User: One arginine on the target, a DUF3781 domain-containing protein from Methanobrevibacter, pairs with three acidic side chains of a 70-residue minibinder.

The target is: MKKELLSNISKIHTTELGIERIKKNLDIDVENVVEYCINLIKKENSQIKCKGKNYYIQIDNIELTINKTSYTIITAHKKK

The starting binder is: NNENLSPAQRRADQQLIDFLRAIVDAEDIPEARDFIRDEGPDGSPAAQRRLRRMLREGERRLRRRRRAQQ

The predicted pose of the binder on its target:
């Protein structure tokens, strides 16, 4: 699963709404939000589960959700 | 259906609906609530009603799952 996702890393993207939500929810101000998320996924401690239509990626206190078909980042937030 | 919407407004409405559906399907109900609060006002009245219905359905599904786990 992690290898499958990483093999398709060039397809990972999000929408204008997604960029704004990711920045707000992760409290980041980076030039390339998608690249930031890709680097999180590449970390050795990232855990990837597939459920239904989505990859769920957990890294430290962050969770990302990516659609398996479109590779769209749907949600990103810090866990409490 | 309030249906004097411009093509641009129709596209904006559909983007909100599609994005919220993805959030709700991911079962991220807290983010779904925040999304509606923050971005929902940009939608037409019909879209806002649709977004709220989608949230309520997502909340009901989550409650059923949690009860089943008890």
């Amino acid at each position: 699963m992690k290898k499958e996702l990483l093999s398709n890393i060039s397809k990972i993207h999000t929408t204008e709404l997604g960029i704004e939500r990711i920045k707000k929810n992760l409290d980041i101000d980076v030039e390339n939000v998608v690249e930031y998320c890709i680097n999180l996924i590449k970390k050795e401690n990232s855990q990837i589960k597939c459920k239904g239509k989505n990859y769920y990626i957990q890294i430290d206190n962050i969770e990302l959700t990516i659609n398996k078909t479109s590779y769209t980042i749907i949600t990103a937030h810090k866990k409490k | 259906n309030n249906e004097n919407l411009s093509p641009a407004q129709r596209r904006a409405d559909q983007q909100l609906i599609d994005f919220l559906r993805a959030i709700v399907d991911a079962e991220d109900i807290p983010e779904a609530r925040d999304f509606i609060r923050d971005e929902g006002p940009d939608g037409s009245p019909a879209a806002q009603r649709r977004l709220r219905r989608m949230l309520r359905e997502g909340e009901r599904r989550l409650r059923r799952r949690r009860r089943a786990q008890q």

How are its variants judged?

Model: Structures and binding effects alike are computed, not measured. Each variant of the binder is compared with the reference, the best design so far. That arginine is Arg21, on the helical side of a site that also includes strands and loops.

User: Ala26, in the binder's first helix, only grazes target Asn54, Tyr56 and Thr65. Is binding better with tyrosine in place of Ala26, or not?

Model: No, it's predicted to be far worse. No reliable pose emerges, but a bulky ring may not fit against those strands.

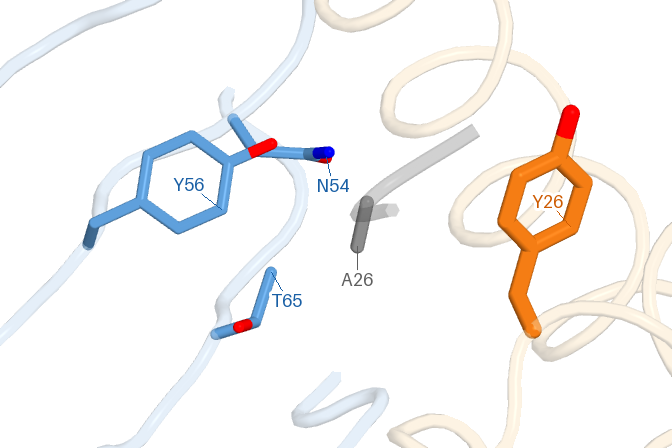
Tyrosine (orange) in place of Ala26 (gray), overlaid on the reference pose, with target Asn54, Tyr56 and Thr65 (blue). The close-ups each come from a single predicted structure, whose polar contacts are dashed; the text follows the consensus of the predictions, so the two can differ.

User: Glu31, in the second helix, forms a salt bridge with target Arg21 and a hydrogen bond with Asn25. Is tryptophan in place of Glu31 likely to reinforce the interaction?

Model: No, it's expected to undermine it. The pose is uncertain; losing the charge that complements Arg21 is a plausible cause.

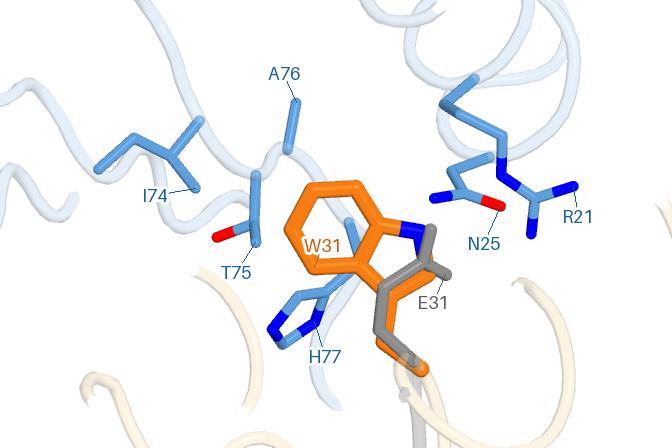
Tryptophan in place of Glu31, overlaid on the reference pose, with target Arg21 and Asn25.

User: Gln15, in the first helix, just brushes target Leu17. Does tyrosine in place of Gln15 strengthen the binder's hold?

Model: No, predicted binding weakens. Without a dependable pose, the contacts can't explain why.

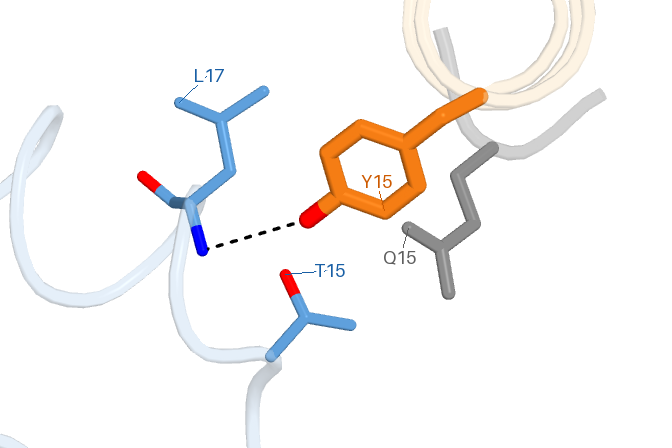
Tyrosine in place of Gln15, with target Thr15 and Leu17.

User: Phe35, in the second helix, rests against target Leu17. Briefly, what does tryptophan in place of Phe35 do?

Model: It impairs modelled binding. The binder's placement is unclear, though the larger ring may be hard to accommodate.

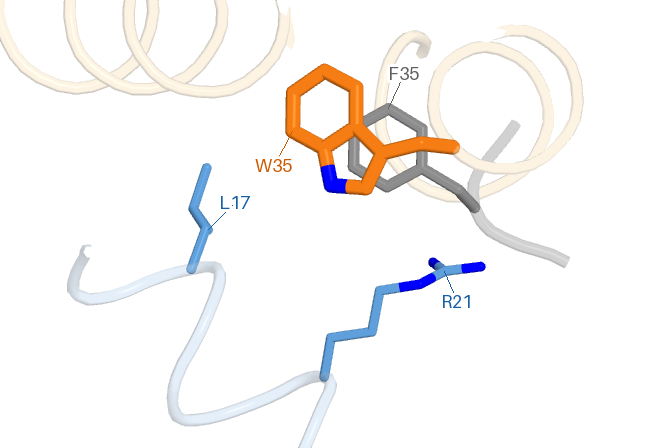
Tryptophan in place of Phe35, with target Leu17 and Arg21.

User: Back to the partner of target Arg21 and Asn25: is binding better with aspartate in place of Glu31?

Model: It's predicted to be worse, with no trustworthy pose. Aspartate keeps the charge but is one carbon shorter, so reach probably matters too.

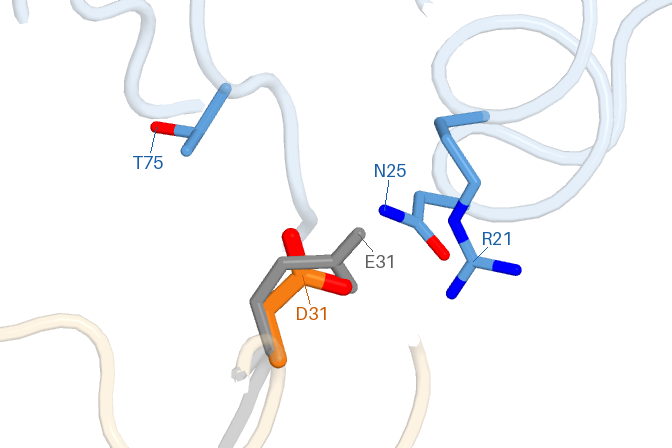
Aspartate in place of Glu31, overlaid on the reference pose, with target Arg21 and Asn25.

User: Asp28, in the loop between the binder's helices, lies against target His77 and hydrogen-bonds to it. Is glutamate in place of Asp28 likely to reinforce binding?

Model: No, it's expected to undermine it severely. No clear pose results; the extra carbon may push the acid out of position.

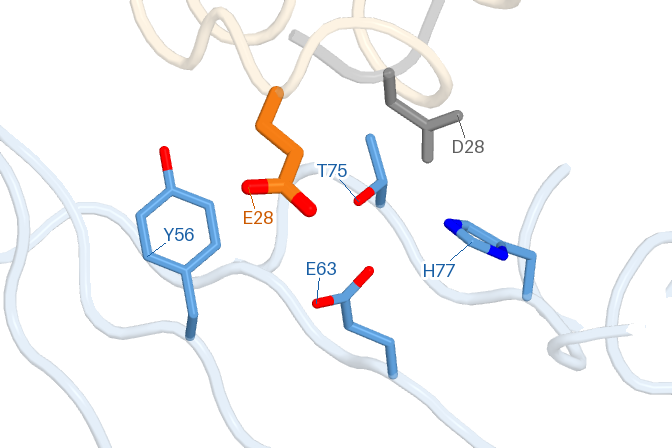
Glutamate in place of Asp28, overlaid on the reference pose, with target Thr75 and His77.

User: Glu39, in the second helix, touches target Leu17 and pairs with Arg21. Does lysine in place of Glu39 strengthen the hold?

Model: Yes, predicted binding is far stronger, and this variant becomes the reference. Lys39 forms a salt bridge with target Glu20, so the charge reversal probably turns a repulsion into an attraction. Binder Phe19 also gains contact with target Arg21, and the Ala26 backbone hydrogen-bonds to target Tyr56.

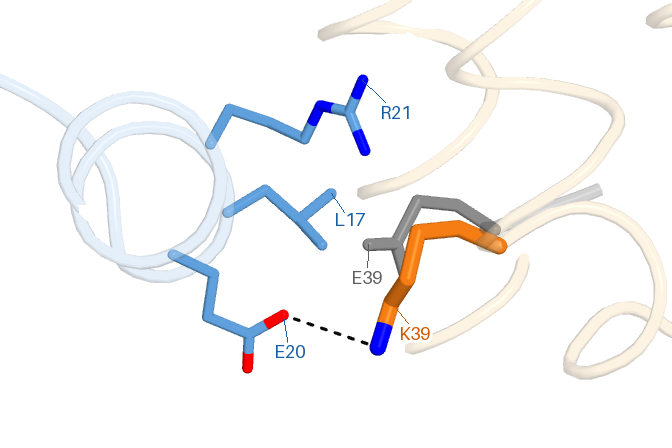
Lysine in place of Glu39, with target Leu17, Glu20 and Arg21.

User: Ile23, in the first helix, sits against target Thr75. What does asparagine in place of Ile23 do to binding?

Model: It badly impairs it in the prediction, leaving no credible pose. A polar amide is presumably a poor substitute for hydrophobic packing here.

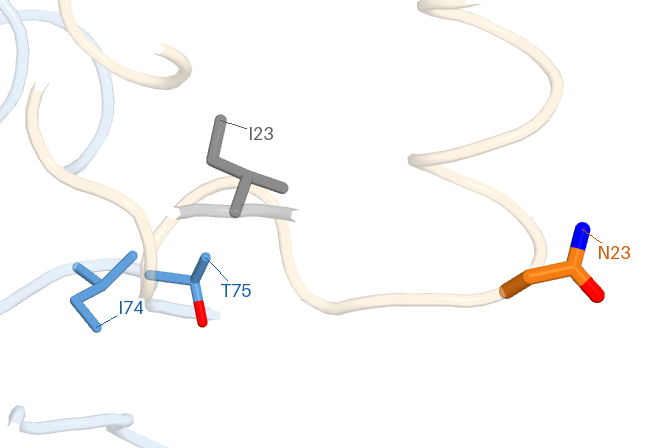
Asparagine in place of Ile23, overlaid on the reference pose, with target Ile74 and Thr75.

User: Phe19, in the first helix, covers target Leu17, Gly18 and Arg21. Is binding better with histidine in place of Phe19, or not?

Model: Not better; computed binding is about the same, so phenylalanine stays. Histidine keeps only the Leu17 contact, and the contacts don't explain why that costs so little.

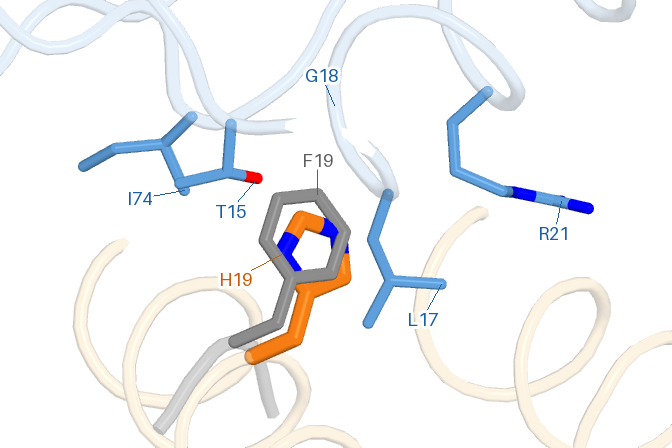
Histidine in place of Phe19, with target Leu17, Gly18 and Arg21.

User: Asp38, in the second helix, has a salt bridge to target Arg21. Is tyrosine in place of Asp38 likely to reinforce the interaction?

Model: No, it's expected to leave it much as it is, and aspartate stays. The tyrosine leans on target Lys24 while binder Asp34 pairs with Arg21, which may make up for the lost bridge.

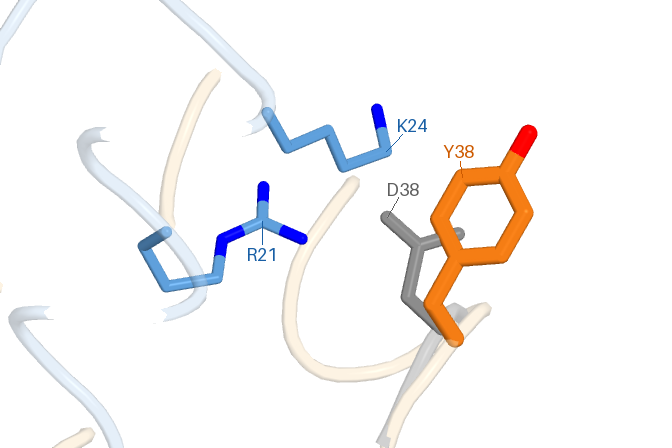
Tyrosine in place of Asp38, with target Arg21 and Lys24.

User: Ala22, in the first helix, contacts target Ile74. Does methionine in place of Ala22 strengthen the hold?

Model: Yes, modelled binding strengthens, and Met22 joins Lys39 in the reference. It still meets Ile74, as binder Ala26 now does too. The longer, flexible side chain probably fits this hydrophobic spot more snugly.

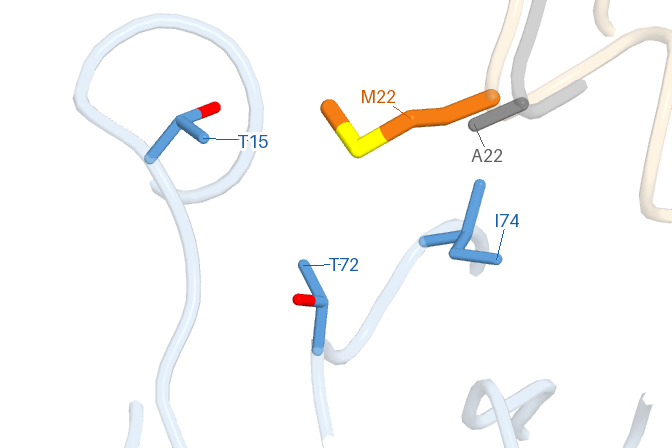
Methionine in place of Ala22, with target Thr15, Thr72 and Ile74.

User: Asp28 now nestles against target Thr75 and His77, hydrogen-bonding to both. Briefly, what about asparagine in place of Asp28?

Model: It greatly impairs predicted binding. Asparagine only skims target Thr65 and Thr75. Binder Ile23 loses target Thr75, and Ala26 loses target Tyr56 and Ile74. Since the side chains are similar in size, the carboxylate seems to anchor this whole stretch.

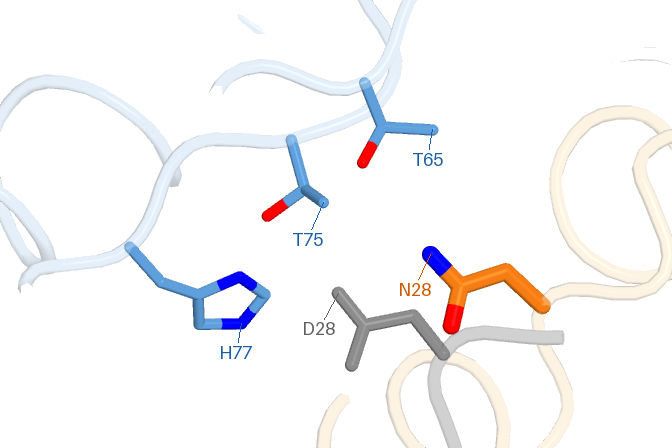
Asparagine in place of Asp28, with target Thr65, Thr75 and His77.

User: Phe19 still lies over target Leu17, Gly18 and Arg21. Is binding better with tryptophan in place of Phe19?

Model: Better, yes, by prediction, and the reference takes on this mutation. Trp19 spans target Thr15, Leu17, Gly18, Thr72 and Ile74, and binder Met22 also reaches Thr72. Glycine's lack of a side chain probably leaves room for the broad ring.

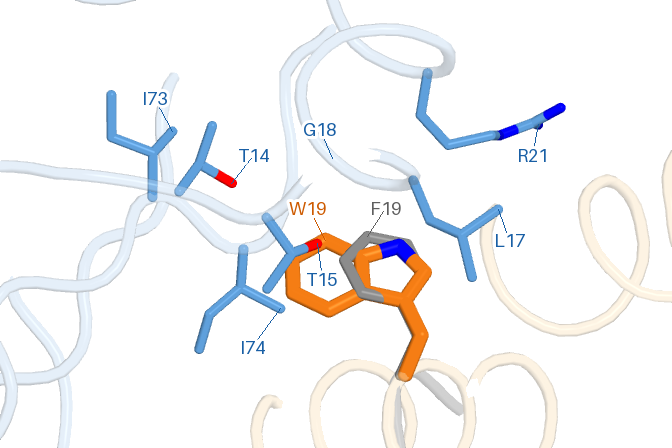
Tryptophan in place of Phe19, with target Thr15, Leu17, Gly18 and Ile74.

User: In this reference, Asp28 keeps its bonds to target Thr75 and His77. Is glutamate in place of Asp28 likely to reinforce binding here?

Model: No, it's again expected to undermine it. Glutamate shifts to target Tyr56, Thr65 and Ile74, hydrogen-bonding to the tyrosine. Despite gains elsewhere, binder Met22 loses target Thr72 and Ile74, and Ile23 trades target Thr75 for Ile74. The longer acid apparently displaces its neighbours.

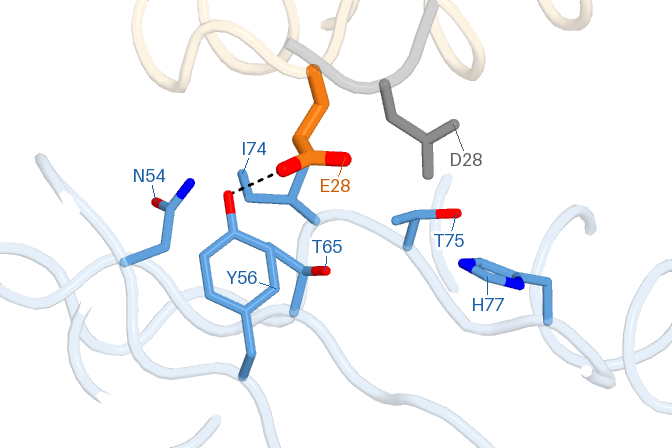
Glutamate in place of Asp28, with target Tyr56, Thr65, Thr75 and His77.

User: Trp19 stretches from target Leu17 and Gly18 across to Ile74. Does serine in place of Trp19 strengthen the hold?

Model: No, computed binding gets far weaker. Serine hardly reaches target Thr15 and Leu17, probably leaving the ring's space empty. Binder Glu31 also loses target Thr75, while target Lys24 pairs with binder Asp38 but comes close to the binder's positively charged Arg37.

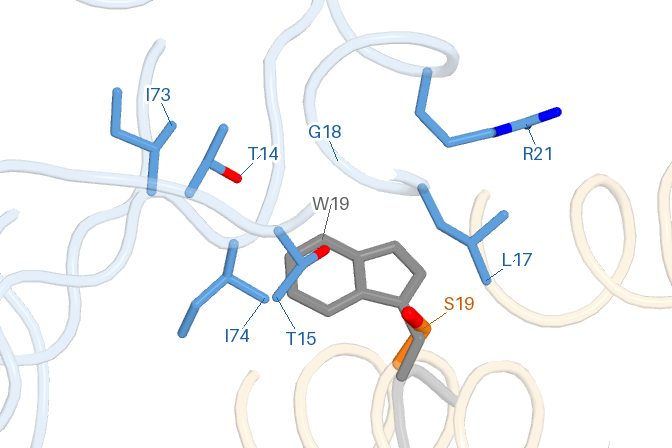
Serine in place of Trp19, with target Thr15, Leu17, Gly18 and Ile74.

User: Glu31 now touches target Thr75 and His77 besides bonding to Arg21 and Asn25. In short, what does isoleucine in place of Glu31 do?

Model: It sharply impairs modelled binding. The pose is unresolved, but isoleucine can supply neither polar interaction, which is the likely cost.

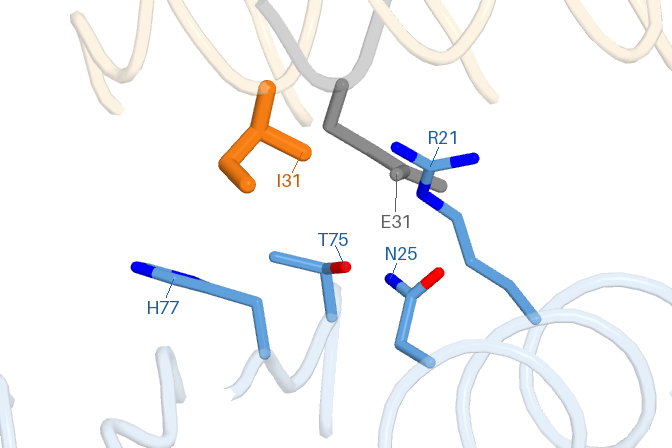
Isoleucine in place of Glu31, with target Arg21, Asn25, Thr75 and His77.

User: Leu16, in the first helix, makes only glancing contact with target Leu17. Is binding better with methionine in place of Leu16?

Model: Not better; the prediction is essentially unchanged, and leucine stays. Methionine is just as peripheral. Binder Trp19 loses its packing with target Thr72, as does Lys39 with target Glu20, apparently at little cost.

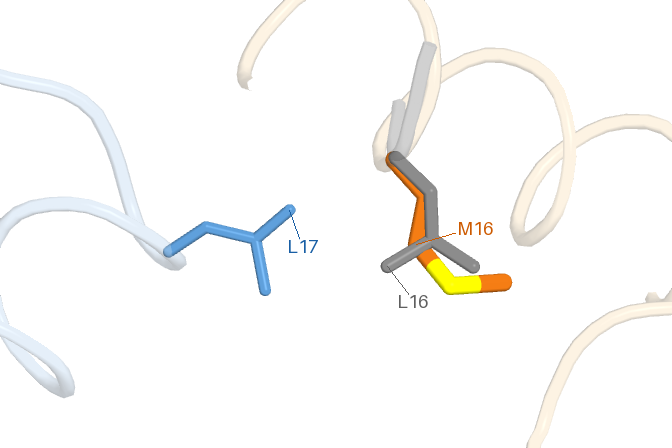
Methionine in place of Leu16, with target Leu17.

User: Which design comes out best overall?

Model: The one with tryptophan in place of Phe19, methionine in place of Ala22 and lysine in place of Glu39. It is predicted to bind far better than the start, with a confidently modelled interface.

Its sequence is: NNENLSPAQRRADQQLIDWLRMIVDAEDIPEARDFIRDKGPDGSPAAQRRLRRMLREGERRLRRRRRAQQ

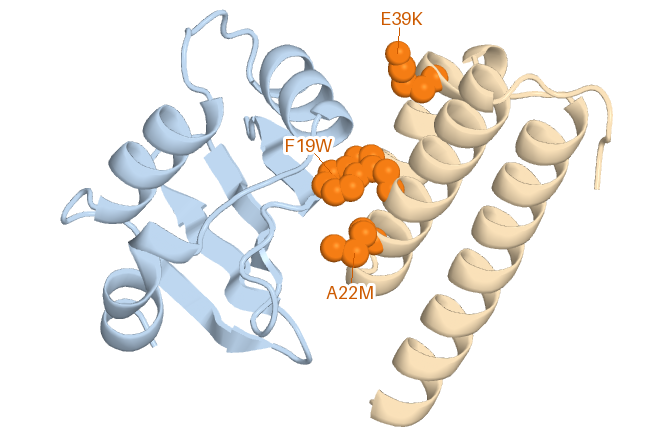
The final complex, with the target pale blue, the binder pale orange, and binder Trp19, Met22 and Lys39 as orange spheres.

User: So what does this target want from a binder?

Model: On the first helix, the predictions favor hydrophobic packing: a broad ring at 19 over target Gly18, methionine at 22 against target Ile74, isoleucine at 23 against target Thr75, and a small residue at 26. On the loop and second helix, they favor well-placed charges: aspartate at 28 for target Thr75 and His77, glutamate at 31 for target Arg21 and Asn25, and lysine at 39 for target Glu20. Binder positions 16 and 38 each tolerate the one mutation tried.

They disfavor changing the length or removing the charge of the acids at 28 and 31, putting serine at 19 or asparagine at 23, and adding aromatic bulk at 15, 26 or 35.